Researcher: The target is a Bro-N domain-containing protein from Bacteroidales, possibly a single domain of it: MKRDIIKIEENAIRVTGCDVWMSEPELVELFGTTAGAVGSEIKSVLKEEALNAYEVCKCVRLAGGNSTDMYGMEVVIALAFRLNTYPAALLRRWLVRKATTPMRATPPIVIRYKVGCLN

The starting design is a 65-residue minibinder: SEYNAIVQILDKLSKSEQENFLKEPLDMVREGEYDEEGAEYIYDGLSFFSKEYGERFLKVWEENQ

The predicted pose of the binder on its target:
Amino acid sequence: MKRDIIKIEENAIRVTGCDVWMSEPELVELFGTTAGAVGSEIKSVLKEEALNAYEVCKCVRLAGGNSTDMYGMEVVIALAFRLNTYPAALLRRWLVRKATTPMRATPPIVIRYKVGCLN
Amino acid sequence: SEYNAIVQILDKLSKSEQENFLKEPLDMVREGEYDEEGAEYIYDGLSFFSKEYGERFLKVWEENQ
Repeated sequence: MKRDIIKIEENAIRVTGCDVWMSEPELVELFGTTAGAVGSEIKSVLKEEALNAYEVCKCVRLAGGNSTDMYGMEVVIALAFRLNTYPAALLRRWLVRKATTPMRATPPIVIRYKVGCLN
Repeated sequence: SEYNAIVQILDKLSKSEQENFLKEPLDMVREGEYDEEGAEYIYDGLSFFSKEYGERFLKVWEENQ
């Protein structure tokens, strides 16, 4: 399956592209916390209905016949501002920096766009 | 064209998450993140969404000069 992910490498955020979809285990790894904490916050994010679940969640079939749920960038952003971990803090600051890029001919980075397009 | 990335991000967040987003720049200022040009951009973005947070940011920034 082709998709993009967010990683933290040497305390720096790395995003592979504009179409981020991450599984719960990948979010657990990203945020440096437990599956219980991530799962609980995902449920809370979706229950608040600020996000449209069928736009930010999808079920993907894996090799071997199993399926997993994938969560879009909007869920990842929400989790960054709900979780109180060092990785979440790194991501929050990265998002703030991206959101406050000057308003010139090139628009500021919105998480849904390719991160590198604005450089 | 006109664009406000802070508003677009905040529109996707709950009230609690929005509060955390708006507070993050305050901590970044205390840690020396911004020069004057950077501080101006953050102030403008925060003030557009919340005059209160814009003013809080400016106060913290001035206190850390």

Where do they meet?

Modeller: The binder's second helix lies across target Phe81 and Val96, a hydrophobic patch bordered by target Arg82, Arg92, Arg93 and Arg97. Its first and third helices add contacts. Every structure and outcome here is computed, not measured.

Researcher: Starting with binder helix 1, what does aspartate in place of Ile6 do?

Modeller: Ile6 only grazes target Ala99. The variant is predicted to bind worse than the start, our baseline. It has no reliable pose, perhaps because a charge suits this nonpolar contact poorly.

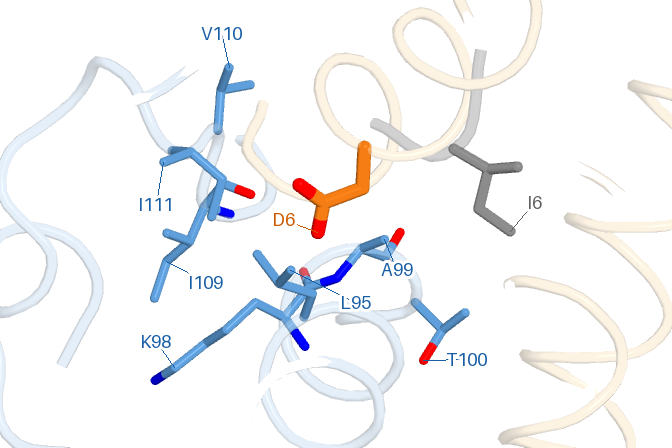
Aspartate (orange) in place of Ile6 (gray), laid onto the baseline pose, with target Leu95, Lys98 and Ala99 (blue). Only one of the repeated predictions is pictured each time, with dashes for its possible hydrogen bonds; the text follows the consensus of the predictions, so the two can differ.

Researcher: And aspartate in place of Glu2?

Modeller: This loop residue has no lasting target contact. Predicted binding is essentially unchanged, so the baseline stays. Asp2 forms a salt bridge with target Lys98, which may be too exposed to add much.

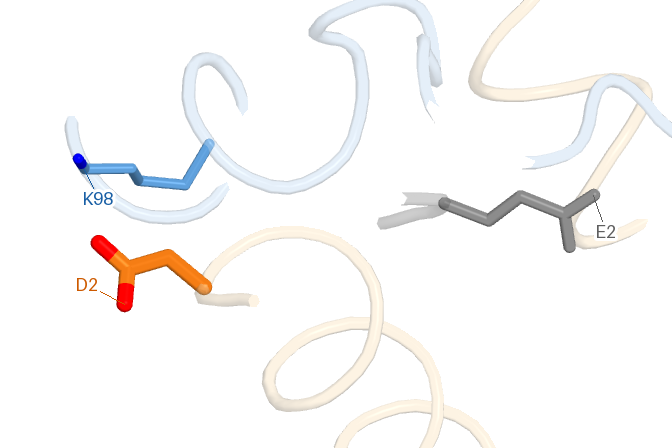
Aspartate in place of Glu2, with target Lys98 and the old binder laid onto the new pose.

Researcher: What about glutamate in place of Phe21?

Modeller: From helix 2, Phe21 rests against target Phe81, Val96 and Ala99. This trial is far inferior by the score. No dependable pose emerges, probably because burying a charge in that hydrophobic patch is costly.

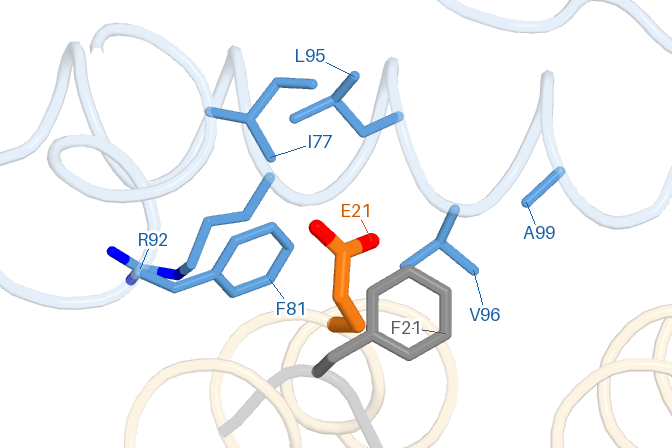
Glutamate in place of Phe21, laid onto the baseline pose, with target Phe81, Val96 and Ala99.

Researcher: And valine in place of Phe21, facing the same patch?

Modeller: It is predicted to bind far worse, with no settled pose. Hydrophobicity alone seems insufficient, as valine lacks the ring's reach and breadth.

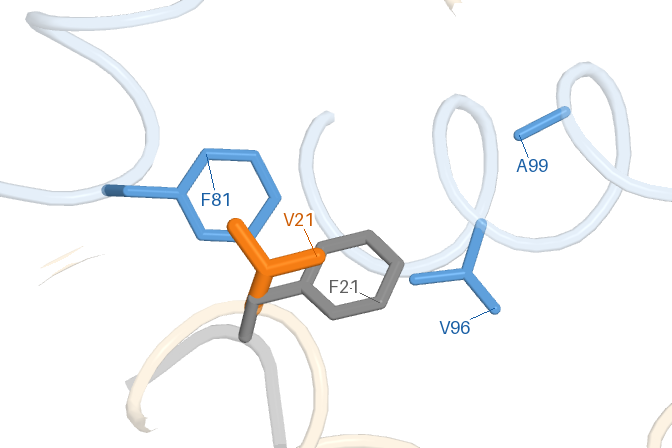
Valine in place of Phe21, with target Phe81, Val96 and Ala99.

Researcher: How does glutamate in place of Ile6 fare, beside target Ala99?

Modeller: It is inferior by the score, and its placement is uncertain. Both acids lose ground, suggesting that the trouble is charge rather than length.

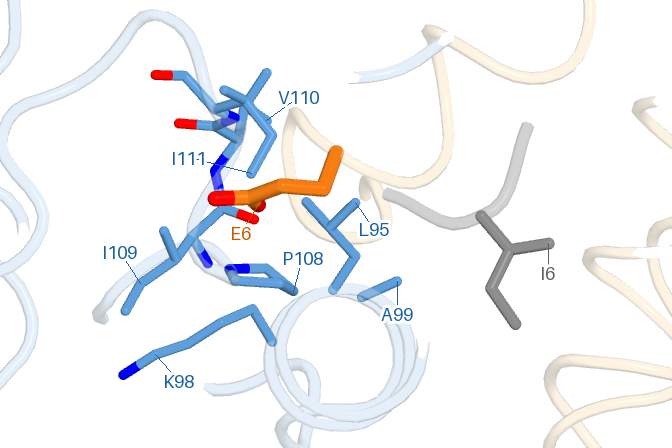
Glutamate in place of Ile6, laid onto the baseline pose, with target Leu95, Lys98 and Ala99.

Researcher: What about phenylalanine in place of Asn4, leucine in place of Ala5 and arginine in place of Glu17 together?

Modeller: Loop residue Asn4 brushes target Met103, and Ala5 in helix 1 has no regular partner. Glu17 in helix 2 touches target Ala78 and Phe81 and pairs with target Arg82. The combination is predicted to bind far worse and lacks a clear pose. Arg17 may repel that arginine, but no substitution is isolated.

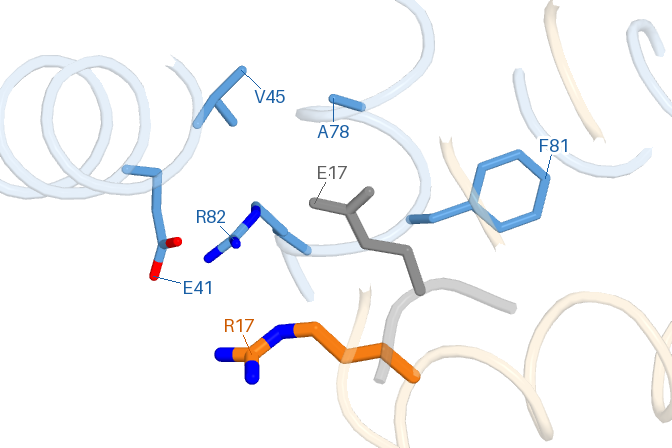
Arginine in place of Glu17, with target Ala78, Phe81 and Arg82.

Researcher: And glutamate in place of Met28?

Modeller: Met28, in helix 2, lies along target Arg93, Val96 and Arg97. By the score, the variant is far inferior. It has no reliable pose. Lost packing may matter in this baseline, though the contacts leave unclear why an acid fares so poorly beside two arginines.

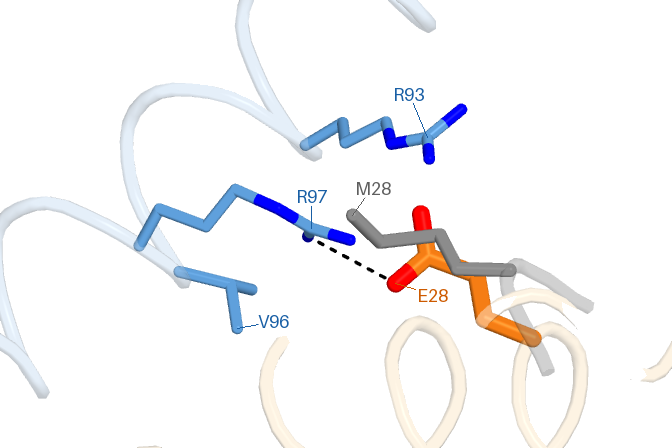
Glutamate in place of Met28, with target Arg93, Val96 and Arg97.

Researcher: What does valine in place of Glu31 do?

Modeller: Glu31, in helix 2, forms a salt bridge with target Arg93. The variant is predicted to bind far better and becomes the baseline. Val31 makes no persistent target contact. Binder Glu17 no longer sits near the like charge of target Glu48, and binder Ser14 trades its hydrogen bond to that residue for packing. Reduced repulsion may help, but the contacts do not explain so large a gain.

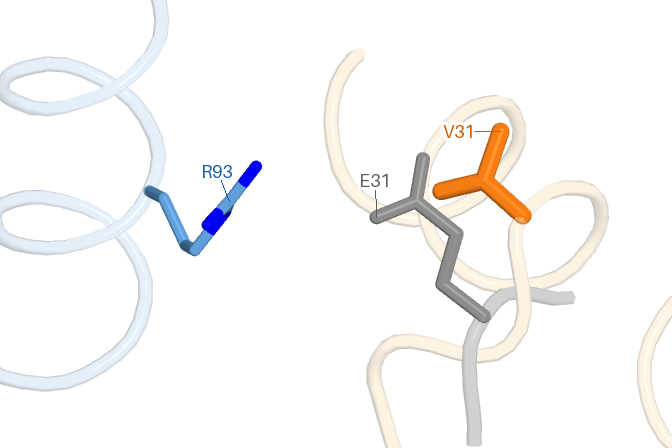
Valine in place of Glu31, with target Arg93.

Researcher: How about phenylalanine in place of Leu10, glutamine in place of Gly38 and valine in place of Gly45?

Modeller: Leu10, in helix 1, skims target Ile77, Phe81 and Ala99. In helix 3, Gly38 has no stable contact and Gly45 just reaches target Thr100. The set is far inferior by the score, with no convincing pose. Added bulk may crowd the fold or interface, though the effects cannot be separated.

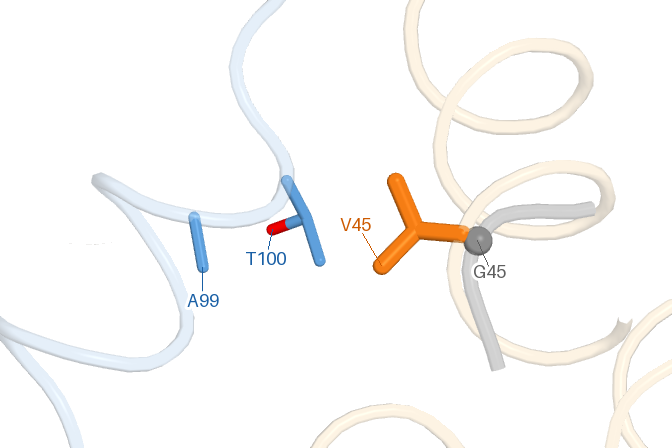
Valine in place of Gly45, with target Ala99 and Thr100.

Researcher: And arginine in place of Ile42?

Modeller: Ile42, in helix 3, leans on target Thr100. Predicted binding is far worse, and the pose is unresolved. A long, charged side chain probably cannot reproduce that compact contact.

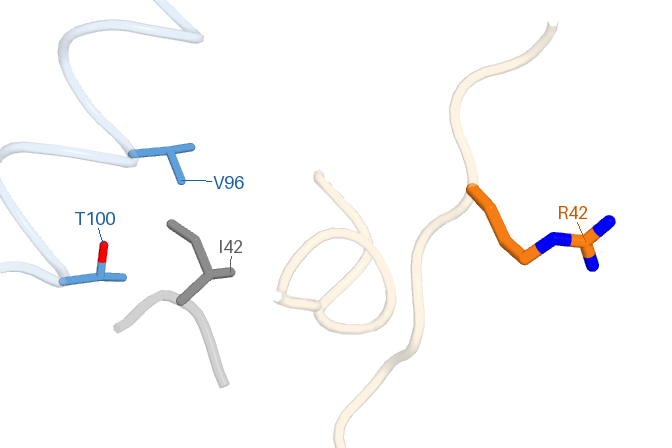
Arginine in place of Ile42, laid onto the baseline pose, with target Val96 and Thr100.

Researcher: What about tryptophan in place of Ile9?

Modeller: From helix 1, Ile9 meets target Met73, Glu74 and Ile77. The substitution is far inferior by the score. Trp9 keeps those partners, but binder Ile6 and Val7 lose target Leu95 and Ala99, respectively. The large ring may nudge the helix away.

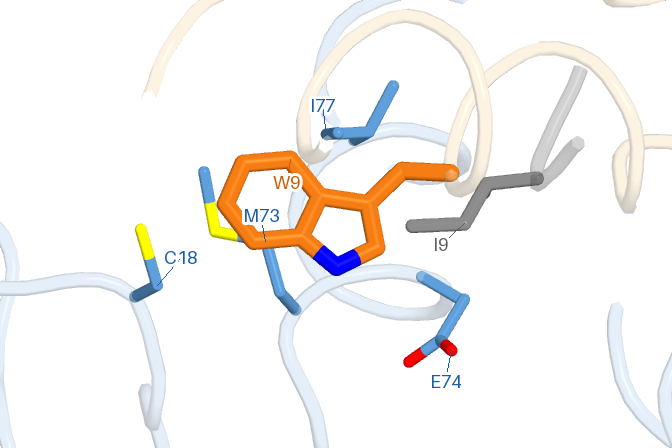
Tryptophan in place of Ile9, with target Met73, Glu74 and Ile77.

Researcher: And phenylalanine in place of Leu13?

Modeller: Leu13, in the loop after helix 1, sits against target Ala78. This variant is predicted to bind far worse. No trustworthy pose results, possibly because the ring needs more room than leucine.

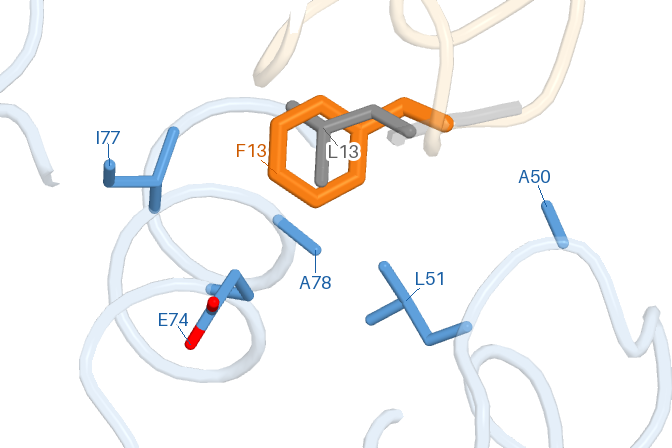
Phenylalanine in place of Leu13, with target Leu51, Ile77 and Ala78.

Researcher: How about aspartate in place of Tyr3, leucine in place of Ala5 and glutamine in place of Gly38?

Modeller: In this baseline, neither loop residue Tyr3 nor the other two holds a steady target contact. The combination is superior by the score and is carried forward. Asp3 meets target Met103, Leu5 nestles against target Cys18 and Cys117, and Gln38 grazes target Arg97. The added packing plausibly helps, but no single substitution can be credited. Leu5 and Gln38 both appear in earlier losing sets, so a poor combination need not condemn its members.

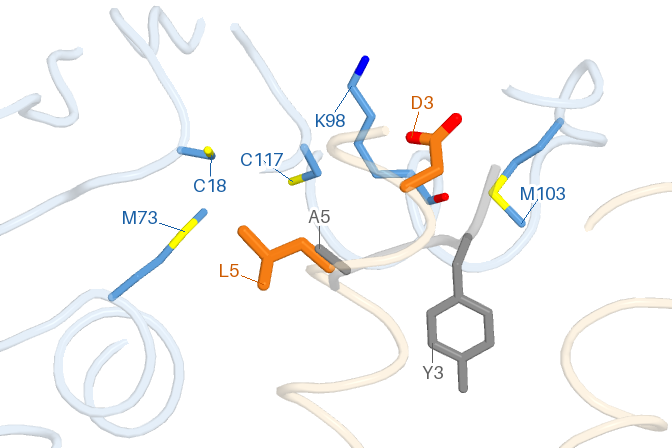
Aspartate in place of Tyr3 and leucine in place of Ala5, with target Cys18, Met103 and Cys117 and the old binder laid onto the new pose.

Researcher: What does aspartate in place of Met28 do?

Modeller: Met28 now rests on target Arg93. The variant is about level by the score, so methionine stays. Asp28 keeps that contact and adds a salt bridge, perhaps offsetting its smaller nonpolar surface. The glutamate trial has a different baseline, so the two acids are not directly comparable.

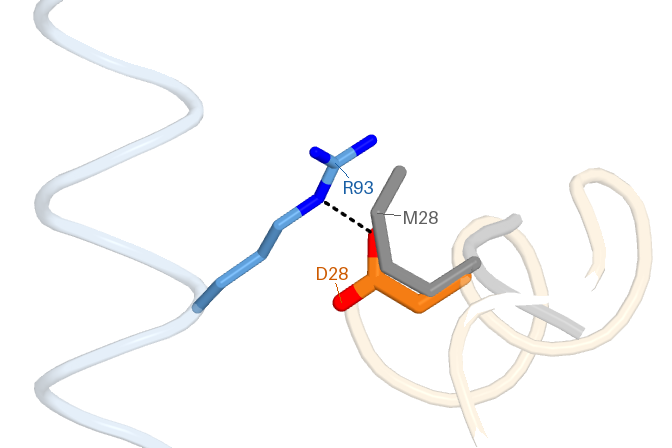
Aspartate in place of Met28, with target Arg93.

Researcher: And leucine in place of Ile6, alanine in place of Leu13 and tryptophan in place of Ile42?

Modeller: Here Ile6 contacts target Trp94, Leu95 and Lys98, Leu13 target Ala78, and Ile42 target Thr100. The variant is predicted to bind far worse and has no definite pose. Reshaping these hydrophobic contacts may spoil the fit, but each one's share is unknown.

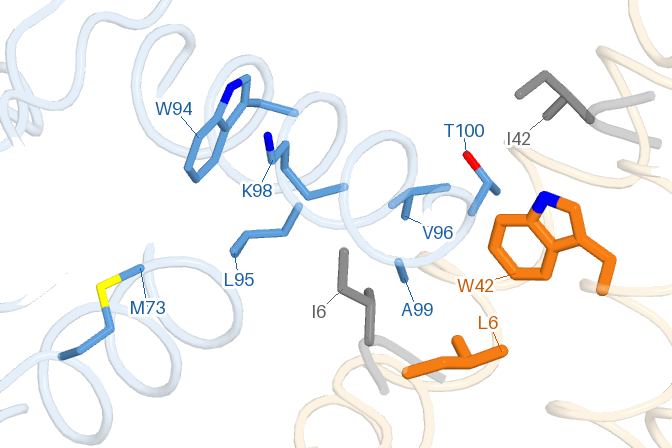
Leucine in place of Ile6 and tryptophan in place of Ile42, with target Trp94, Leu95, Lys98 and Thr100.

Researcher: What about tyrosine in place of Leu13, against target Ala78?

Modeller: It is far inferior by the score. Tyr13 reaches target Leu51, Glu74, Ile77 and Ala78, but the pose shifts. Despite gains elsewhere, binder Asp3, Leu5 and Ile6 lose target Met103, Cys18 and Leu95, respectively. As with phenylalanine, the ring may be too bulky.

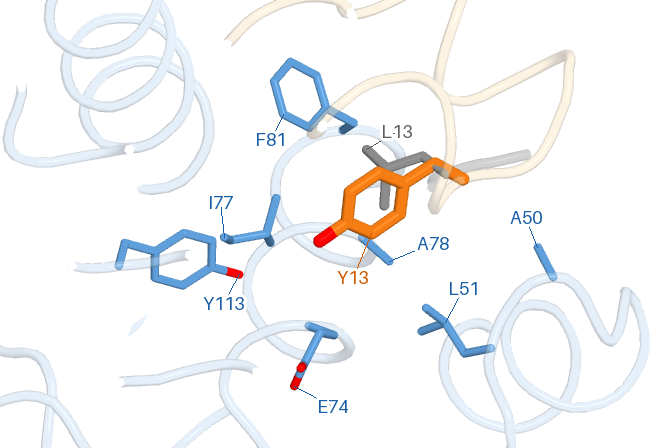
Tyrosine in place of Leu13, with target Leu51, Glu74, Ile77 and Ala78.

Researcher: And isoleucine in place of Pro25?

Modeller: Pro25, within helix 2, touches target Val96. The variant is predicted to bind better and becomes the baseline. Ile25 meets target Thr100 as the pose shifts. Binder Leu5 gains target Ala99 and Leu118, and binder Ile6 also gains target Ala99. Removing proline may regularize the helix while isoleucine supplies packing. The contacts lost with Tyr13 vanish here too, so their loss alone cannot explain that trial.

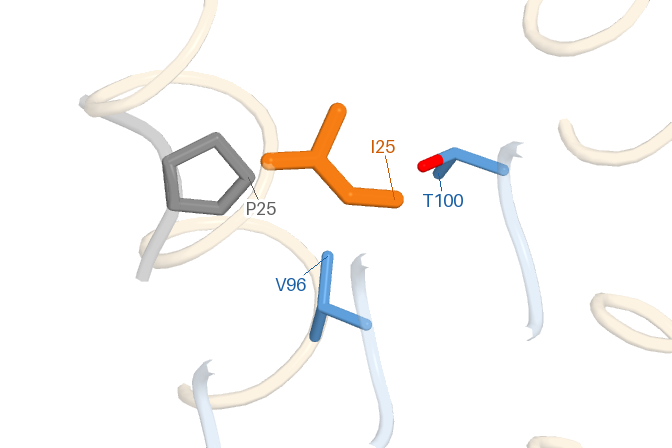
Isoleucine in place of Pro25, with target Val96 and Thr100.

Researcher: Which design ranks highest overall?

Modeller: The one carrying Asp3, Leu5, Ile25, Val31 and Gln38. It has a confidently modelled interface and is predicted to bind far better than the start: SEDNLIVQILDKLSKSEQENFLKEILDMVRVGEYDEEQAEYIYDGLSFFSKEYGERFLKVWEENQ

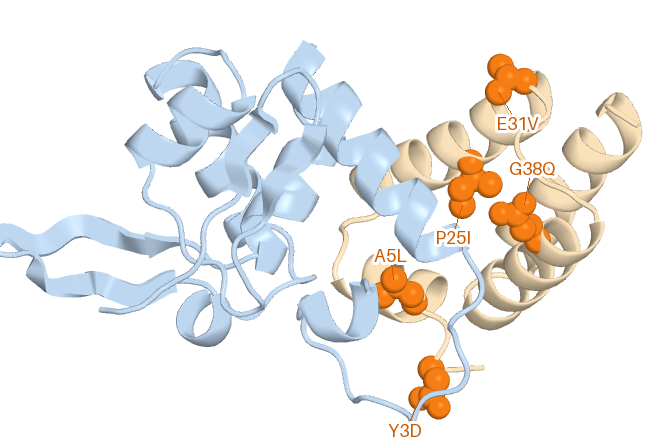
The whole final complex, with the target pale blue, the binder pale orange and side chains that differ from the start as orange spheres.

Researcher: What does this target want from a binder?

Modeller: The predictions favor a hydrophobic center edged with acids. Binder Phe21 spreads a broad ring over target Phe81 and Val96. Aliphatic side chains suit the flanks, with binder Leu5 and Ile6 at target Ala99, binder Leu13 at target Ala78, and binder Ile25 and Ile42 at target Thr100. Binder Glu17, Glu24 and Glu33 pair with the target's arginines, although no trial isolates them. Salt bridges do not always pay, since binder position 31 ranks higher with valine.

On the binder, the predictions argue against acids at position 6, a small or acidic residue at 21, aromatic bulk at 9 and 13, proline at 25 and arginine at 42.